The target is a NUDIX domain-containing protein from Nonomuraea.

Target sequence: MTRRIDFYNDPQAPAVNSPVPSVNVVVTNEAGHILMIRCSDNDNWALPGGAIDLGESIPAAAVRETLEETGITCEVTGLVGTYSDPNHVILYTSNGEVRQEFSIVLTARAVAGEPTTSAESREVSWVPRDEMTNYRMDRSMSLRISHYLQSDGSRGPHIG

The binder is a nanobody, starting from this sequence: QVQLVESGGGLVQAGGSLRLSCAASGSVSSIDFMGWYRQAPGKERELVAAIDILKDKTYYADSVKGRFTISRDNAKNTVYLQMNSLKPEDTAVYYCAAYLSGSLPWYWGQGTQVTVSS

Predicted complex (target, then binder):
């Protein structure tokens, strides 16, 4: 079982050995509910997402990861922001990969499918926006979602 | 821009087989994903099978695993859906779909009817 361990400003964090960009996707349905997964590796709720593979564009990675983890086909509509705090370090215990945060958070709408679990997700749900605080999330995920929820359209995407 | 043309639908008895084809033309080098979706009357559109073109990796709805096979012919930019052991609940309009790099929407074919009689 792969475990993800997050370190924040931690001098005991392992040394970064993998500069891997990743995506997370705020996928909404017609009701405006947000697609969330309960992750198999740490039991936290998160946006669908994952690493961008060699040769893969940002939108393609978003569509692929959403399909693999949730069964939902999505269509990218915009950008929430970029997140690249070098003091946020992520260890994947199954292979010893150590990444610094490098995440591109997109918006998308659902265009087909129904929520379906995968090896990476114990649960997949459409979550109403006003119920997000009922779900345990890593603090970086909460931050990214809060940037989405508080966007008023008068500012550009978050740059971090 | 991509155009998608489906063929191969029709009427078949339960337990039978059909093979659907979807030929893509236009900006075909930009296609990241191709797949088959279906919609029965009064139901939402659902995934049947898809291919990630870059990774040559396939995905299937649970309801069709072991019965349906998606494949493609790179030289012809054509995707196939081999449908075996058909059941009446497979009755639907089947749509070919493609997702392009740098484009906003999925592209959809016109659909081909598959009807499975009991």
């Amino acid at each position: 079982m792969t475990r993800r361990i997050d370190f924040y400003n931690d001098p005991q964090a392992p040394a970064v050995n993998s500069p891997v960009p990743s995506v997370n996707v705020v996928v909404t349905n017609e009701a405006g509910h947000i697609l969330m997964i309960r992750c198999s590796d740490n039991d936290n709720w998160a946006l669908p997402g994952g690493a961008i593979d060699l040769g893969e564009s940002i939108p393609a990675a978003a569509v692929r990861e959403t399909l693999e983890e949730t069964g939902i086909t999505c269509e990218v509509t915009g950008l929430v922001g970029t997140y690249s705090d070098p003091n946020h370090v992520i260890l994947y215990t199954s292979n010893g990969e150590v990444r610094q945060e490098f995440s591109i958070v997109l918006t998308a709408r659902a265009v087909a499918g129904e929520p379906t679990t995968s090896a990476e997700s114990r649960e997949v749900s459409w979550v109403p926006r006003d119920e997000m605080t009922n779900y345990r999330m890593d603090r970086s995920m909460s931050l990214r979602i809060s940037h989405y929820l508080q966007s008023d359209g008068s500012r550009g995407p978050h740059i971090g | 821009q991509v155009q998608l043309v489906e063929s191969g639908g029709g009427l078949v008895q339960a337990g039978g087989s059909l093979r659907l084809s979807c030929a893509a033309s236009g900006s075909v080098s930009s296609i990241d994903f191709m797949g088959w979706y279906r919609q029965a009357p009064g139901k939402e559109r659902e995934l049947v099978a898809a291919i990630d073109i870059l990774k040559d990796k396939t995905y299937y709805a649970d309801s069709v695993k072991g019965r349906f096979t998606i494949s493609r012919d790179n030289a012809k930019n054509t995707v196939y859906l081999q449908m075996n052991s058909l059941k009446p609940e497979d009755t639907a309009v089947y749509y070919c779909a493609a997702y392009l790099s740098g484009s906003l929407p999925w592209y959809w074919g016109q659909g081909t009817q598959v009807t499975v009689s009991s």

The site centers on a helical stretch of the target carrying P59, A60, V63, R64, L67 and E68. Nearby lie a loop containing D53, G55, E56 and S57, a strand running from T73 to V76, and the segment from V111 to G113. All structures and binding effects described here are computed, and none is measured. Numbering is sequential along each chain, without an antibody scheme.

In the starting nanobody, CDR1 rests on the helix, CDR2 reaches the target's acidic D53 and E68, and CDR3 spans helix and strand. Framework residues Y37 and R45 form hydrogen bonds with target T73 and G113, respectively. Each round is compared with the current lead, initially this design.

## Round 1: positions 33 and 52

Swapping F to P at position 33 and D to G at position 52 is predicted to be strongly deleterious. In the lead, F33 in CDR1 lies against target A60, V63 and R64, while D52 in CDR2 sits near the similarly charged target E56. The variant cannot be placed reliably. Proline restricts the backbone and glycine loosens it, so either might disturb the loops. Both swaps are discarded.

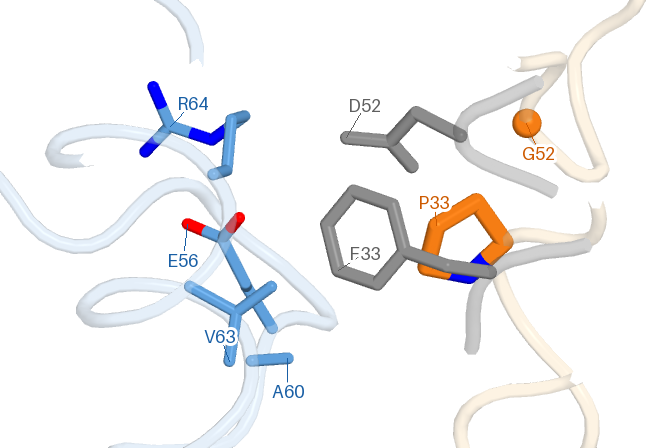
F to P at position 33 and D to G at position 52, overlaid on the earlier pose near target E56, A60, V63 and R64, with old side chains gray, new ones orange and target residues blue. Throughout, dashed lines are the polar contacts of just the one model drawn; a bond that most other predictions lack is treated as absent in the text.

## Round 2: position 55

Changing K to R at position 55 is predicted to improve binding. Either residue at this CDR2 position forms a salt bridge with target D53 and lies against target R64 despite their shared positive charge. Arginine's flat, delocalized guanidinium group may suit that arrangement better. Elsewhere, binder L104 gains contact with target P59, while CDR1 loses packing against A60 and V63. This variant becomes the current lead.

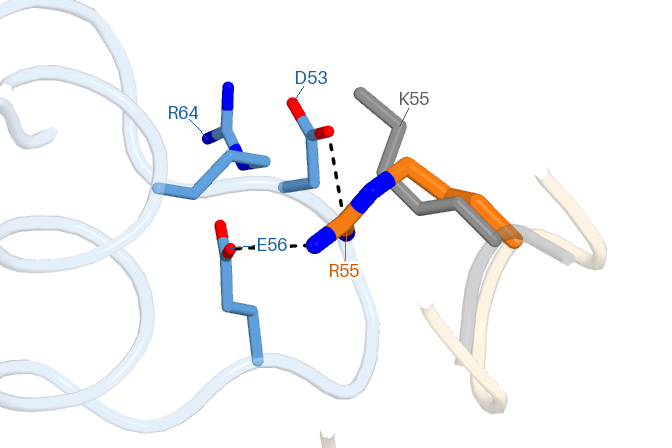
K to R at position 55, with target D53, E56 and R64.

## Round 3: position 59

With Y to F at position 59, the nanobody is predicted to bind worse. This CDR2 tyrosine forms a hydrogen bond with target E68. Phenylalanine rests against L67 and E68 but lacks the hydroxyl, so the missing bond is the likely cost. The lead keeps Y59.

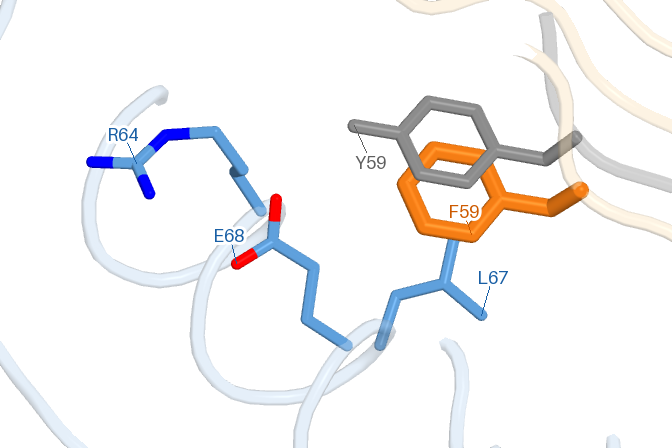
Y to F at position 59, beside target R64, L67 and E68.

## Round 4: positions 54 and 102

Together, L to S at position 54 and G to T at position 102 are predicted to be neutral. In CDR2, leucine covers target G55 and E56, whereas serine only grazes G55. In CDR3, threonine loses glycine's faint contact with target S57. Packing on the helix shifts too, with gains for CDR1 and a loss for binder W106. The leucine contacts appear dispensable, but neither swap is kept.

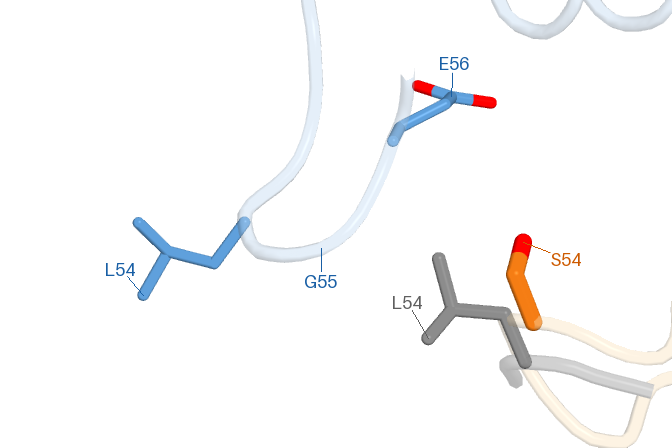
L to S at binder position 54, near the target's L54, G55 and E56.

## Round 5: positions 33 and 57

A variant with F to L at position 33 and K to L at position 57 is far less likely to bind, by the model. In the lead, F33 leans on target R64, and K57 in CDR2 forms a salt bridge with target E68. No dependable pose emerges after the swaps. Leucine cannot supply that charge pair, a plausible cause, though the change at 33 may also contribute. Both are dropped.

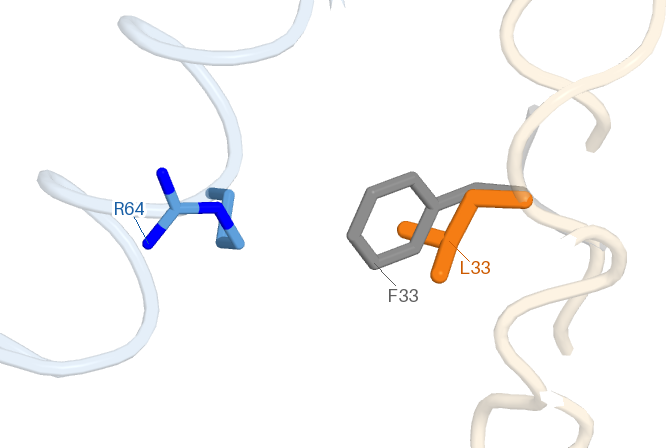
F to L at position 33, overlaid on the earlier pose beside target R64.

## Round 6: positions 32 and 55

Swapping D to K at position 32 and R to W at position 55 is predicted to impair binding severely. D32 in CDR1 only brushes target S57 and A60, whereas R55 pairs with target D53. The variant's placement is uncertain. Bulky, uncharged tryptophan cannot keep the salt bridge, but its effect is inseparable here from the charge reversal at 32. The lead is unchanged.

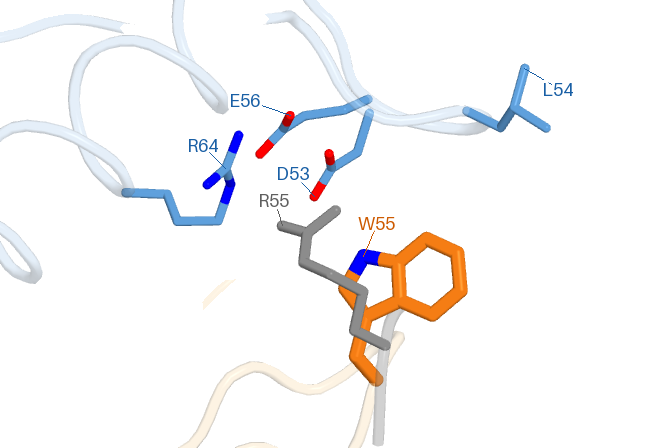
R to W at position 55, with target D53, L54, E56 and R64.

## Round 7: position 104

The swap of L to I at position 104 is predicted to be very harmful. This CDR3 leucine nestles against target P59 and V76, while isoleucine makes no lasting contact. The residues match in size and are both hydrophobic, which points to shape: branching next to the backbone may keep isoleucine from fitting the patch. L104 stays.

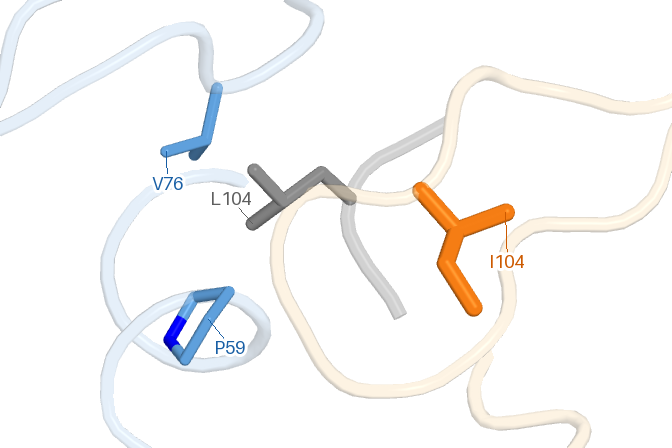
L to I at position 104, near target P59 and V76.

## Round 8: position 106

With W to F at position 106, the design is predicted to bind much worse. This CDR3 tryptophan lies across target V63, T73 and E75, forms a hydrogen bond to the backbone of C74, and makes a backbone hydrogen bond with E75. The variant has no trustworthy pose. Phenylalanine is smaller and lacks the indole NH donor, and both differences could matter. W106 is retained.

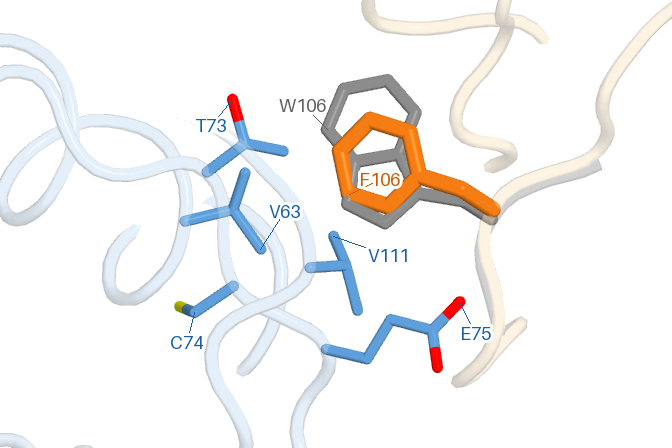
W to F at position 106, among target V63, T73, C74, E75 and V111.

## Round 9: position 59

Changing Y to S at position 59 is predicted to be deleterious. Tyrosine's packing and hydrogen bond with target E68 disappear, as does the salt bridge from binder K57. Serine has a hydroxyl but seems too short to deliver it. Together with round 3, this suggests that both reach and a polar tip count. The swap is rejected.

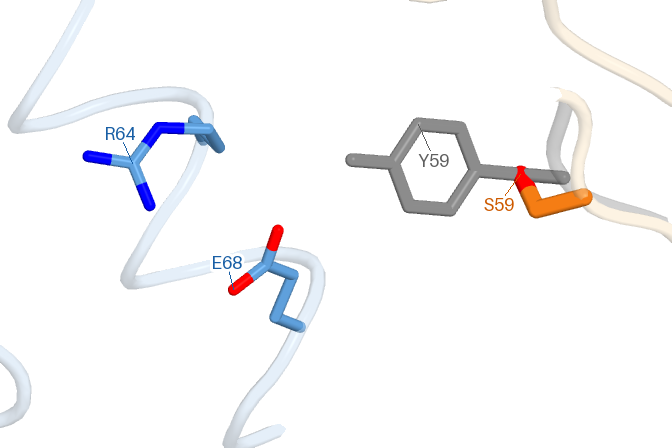
Y to S at position 59, with target R64 and E68.

## Round 10: positions 52 and 104

Combining D to N at position 52 with L to I at position 104 is predicted to impair binding greatly. Asparagine, like aspartate, only skims target R64. Isoleucine reaches target V76 but loses P59, and binder R55 stops packing against R64. Given round 7, isoleucine probably accounts for much of the decline. Neither swap is carried forward.

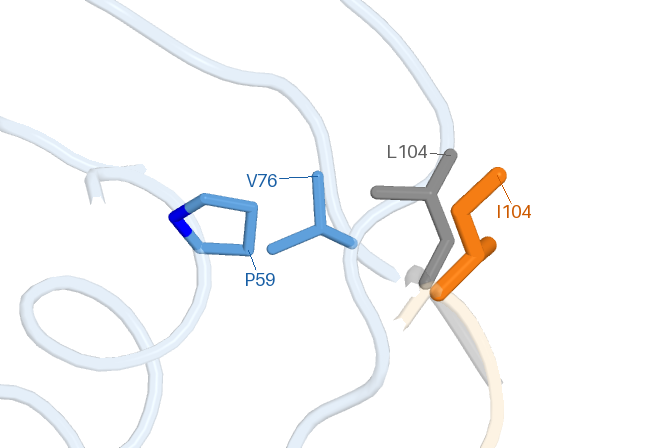
L to I at position 104, beside target P59 and V76.

## Round 11: position 104

Swapping L to V at position 104 makes the nanobody less likely to bind, by the model. Leucine's packing against target P59 and V76 gives way to glancing contact with E75 and V76. Valine also branches next to the backbone, supporting a preference for leucine's shape, although the contacts do not explain why it costs less than isoleucine. The lead keeps leucine.

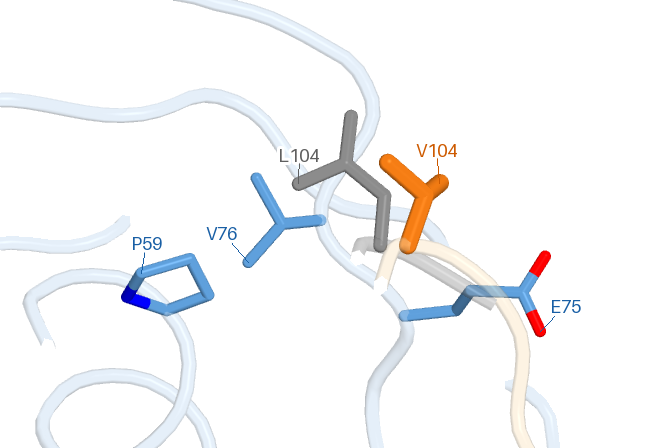
L to V at position 104, near target P59, E75 and V76.

## Round 12: positions 33 and 102

Together, F to I at position 33 and G to N at position 102 are predicted to be beneficial. Isoleucine preserves phenylalanine's contact with target R64, while asparagine loses glycine's light touch on target S57. The gains appear elsewhere: binder S101 makes a backbone hydrogen bond with S57, and R55 settles against target D53, though binder L54 loses its packing with E56. The loops may be seating differently, but neither swap can be credited alone. Both enter the current lead.

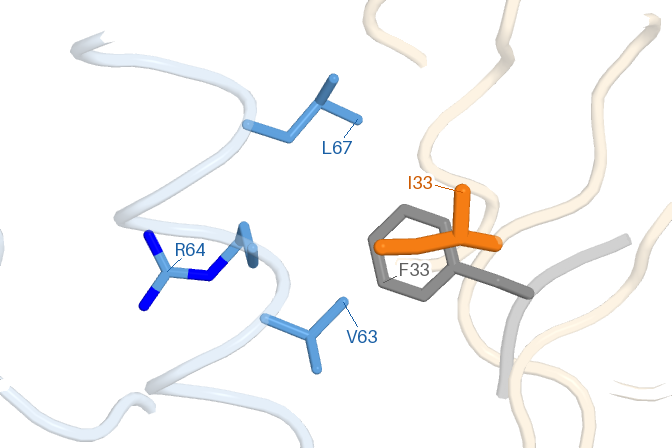
F to I at position 33, with target V63, R64 and L67.

## Round 13: positions 52 and 99

A design with D to I at position 52 and Y to L at position 99 is predicted to bind worse. Isoleucine meets target R64 more fully than aspartate does. In CDR3, however, tyrosine covers target P59, A60 and V63, and leucine keeps only V63. Binder K57 also loses its salt bridge to target E68, while R55 trades E56 for E68. Reduced helix coverage or the rearranged charges could be responsible. Both swaps are set aside.

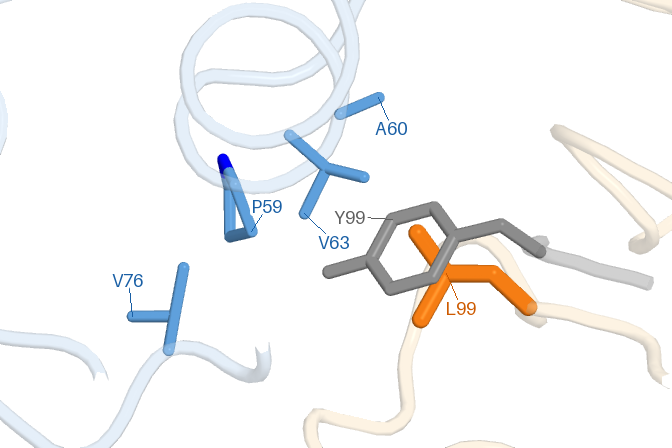
Y to L at position 99, near target P59, A60, V63 and V76.

## Round 14: positions 52 and 106

Pairing D to I at position 52 with W to F at position 106 is predicted to be harmful. Isoleucine again presses against target R64. Phenylalanine keeps tryptophan's packing partners and the backbone bond with target E75, but loses the bond to C74. The salt bridges from binder R55 to E56 and K57 to E68 vanish, as in round 13, hinting that I52 disturbs them. The current lead stands.

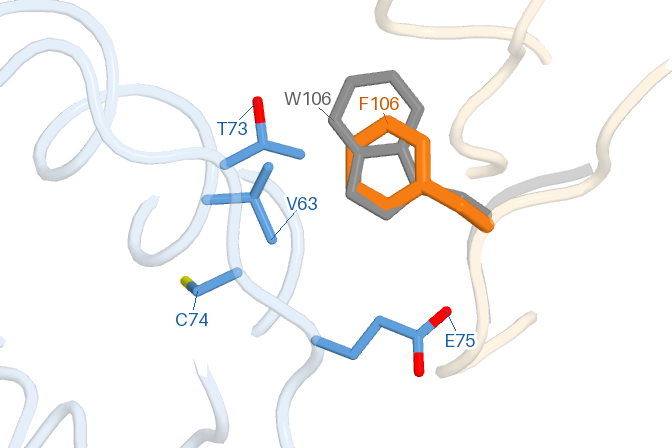
W to F at position 106, with target V63, T73, C74 and E75.

## Round 15: position 106

On its own, W to F at position 106 is predicted to be strongly deleterious. The lead's tryptophan grips the target strand, whereas this variant cannot be positioned with confidence, echoing round 8. The milder loss in round 14 suggests that I52 partly compensates for phenylalanine. Tryptophan stays.

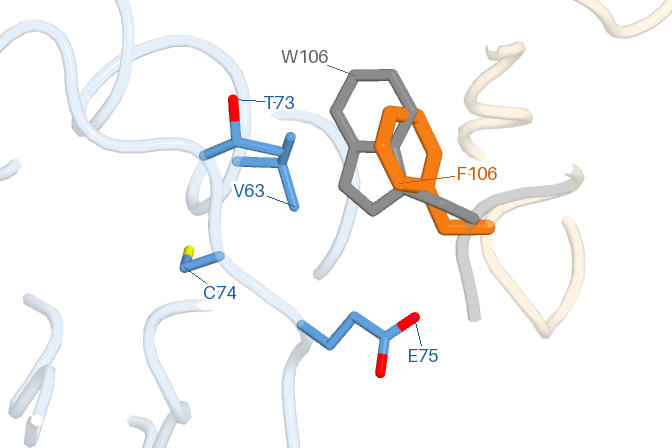
W to F at position 106, overlaid on the earlier pose beside target V63, T73, C74 and E75.

## What this target wants

The best design comes from round 12 and is predicted to bind far better than the start, with a confidently modelled interface. It carries F to I at position 33, K to R at position 55 and G to N at position 102.

Final sequence: QVQLVESGGGLVQAGGSLRLSCAASGSVSSIDIMGWYRQAPGKERELVAAIDILRDKTYYADSVKGRFTISRDNAKNTVYLQMNSLKPEDTAVYYCAAYLSNSLPWYWGQGTQVTVSS

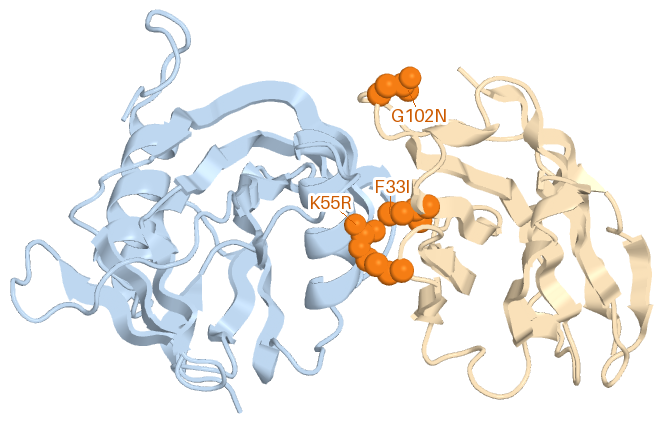
The final complex, with the target pale blue, the binder pale orange and side chains that differ from the start as orange spheres.

The predictions favor a closely fitted hydrophobic face on CDR3. Tryptophan at 106 covers target V63, T73 and E75 and bonds to the C74 backbone, while leucine at 104 fits against P59 and V76. Tyrosine at 99 spreads over the helix, though its replacement is tested only in a pair.

In CDR2, they favor long side chains that complement the target's acids: arginine at 55 for D53 and E56, and tyrosine at 59 beside E68, although its hydrogen bond is absent from the final model. Lysine at 57 pairs with E68 and appears worth keeping, on less direct evidence. Isoleucine at 33, against target R64, is favored together with asparagine at 102. Framework Y37 and R45 hold target T73, A112 and G113 but remain untested.

The predictions argue against shrinking the ring at 106, placing isoleucine or valine at 104, and removing the ring or hydroxyl at 59. Paired swaps that strip the charge from 55 or 57, or put proline at 33 with glycine at 52, are also disfavored. On this surface, even a conservative swap can carry a large predicted cost.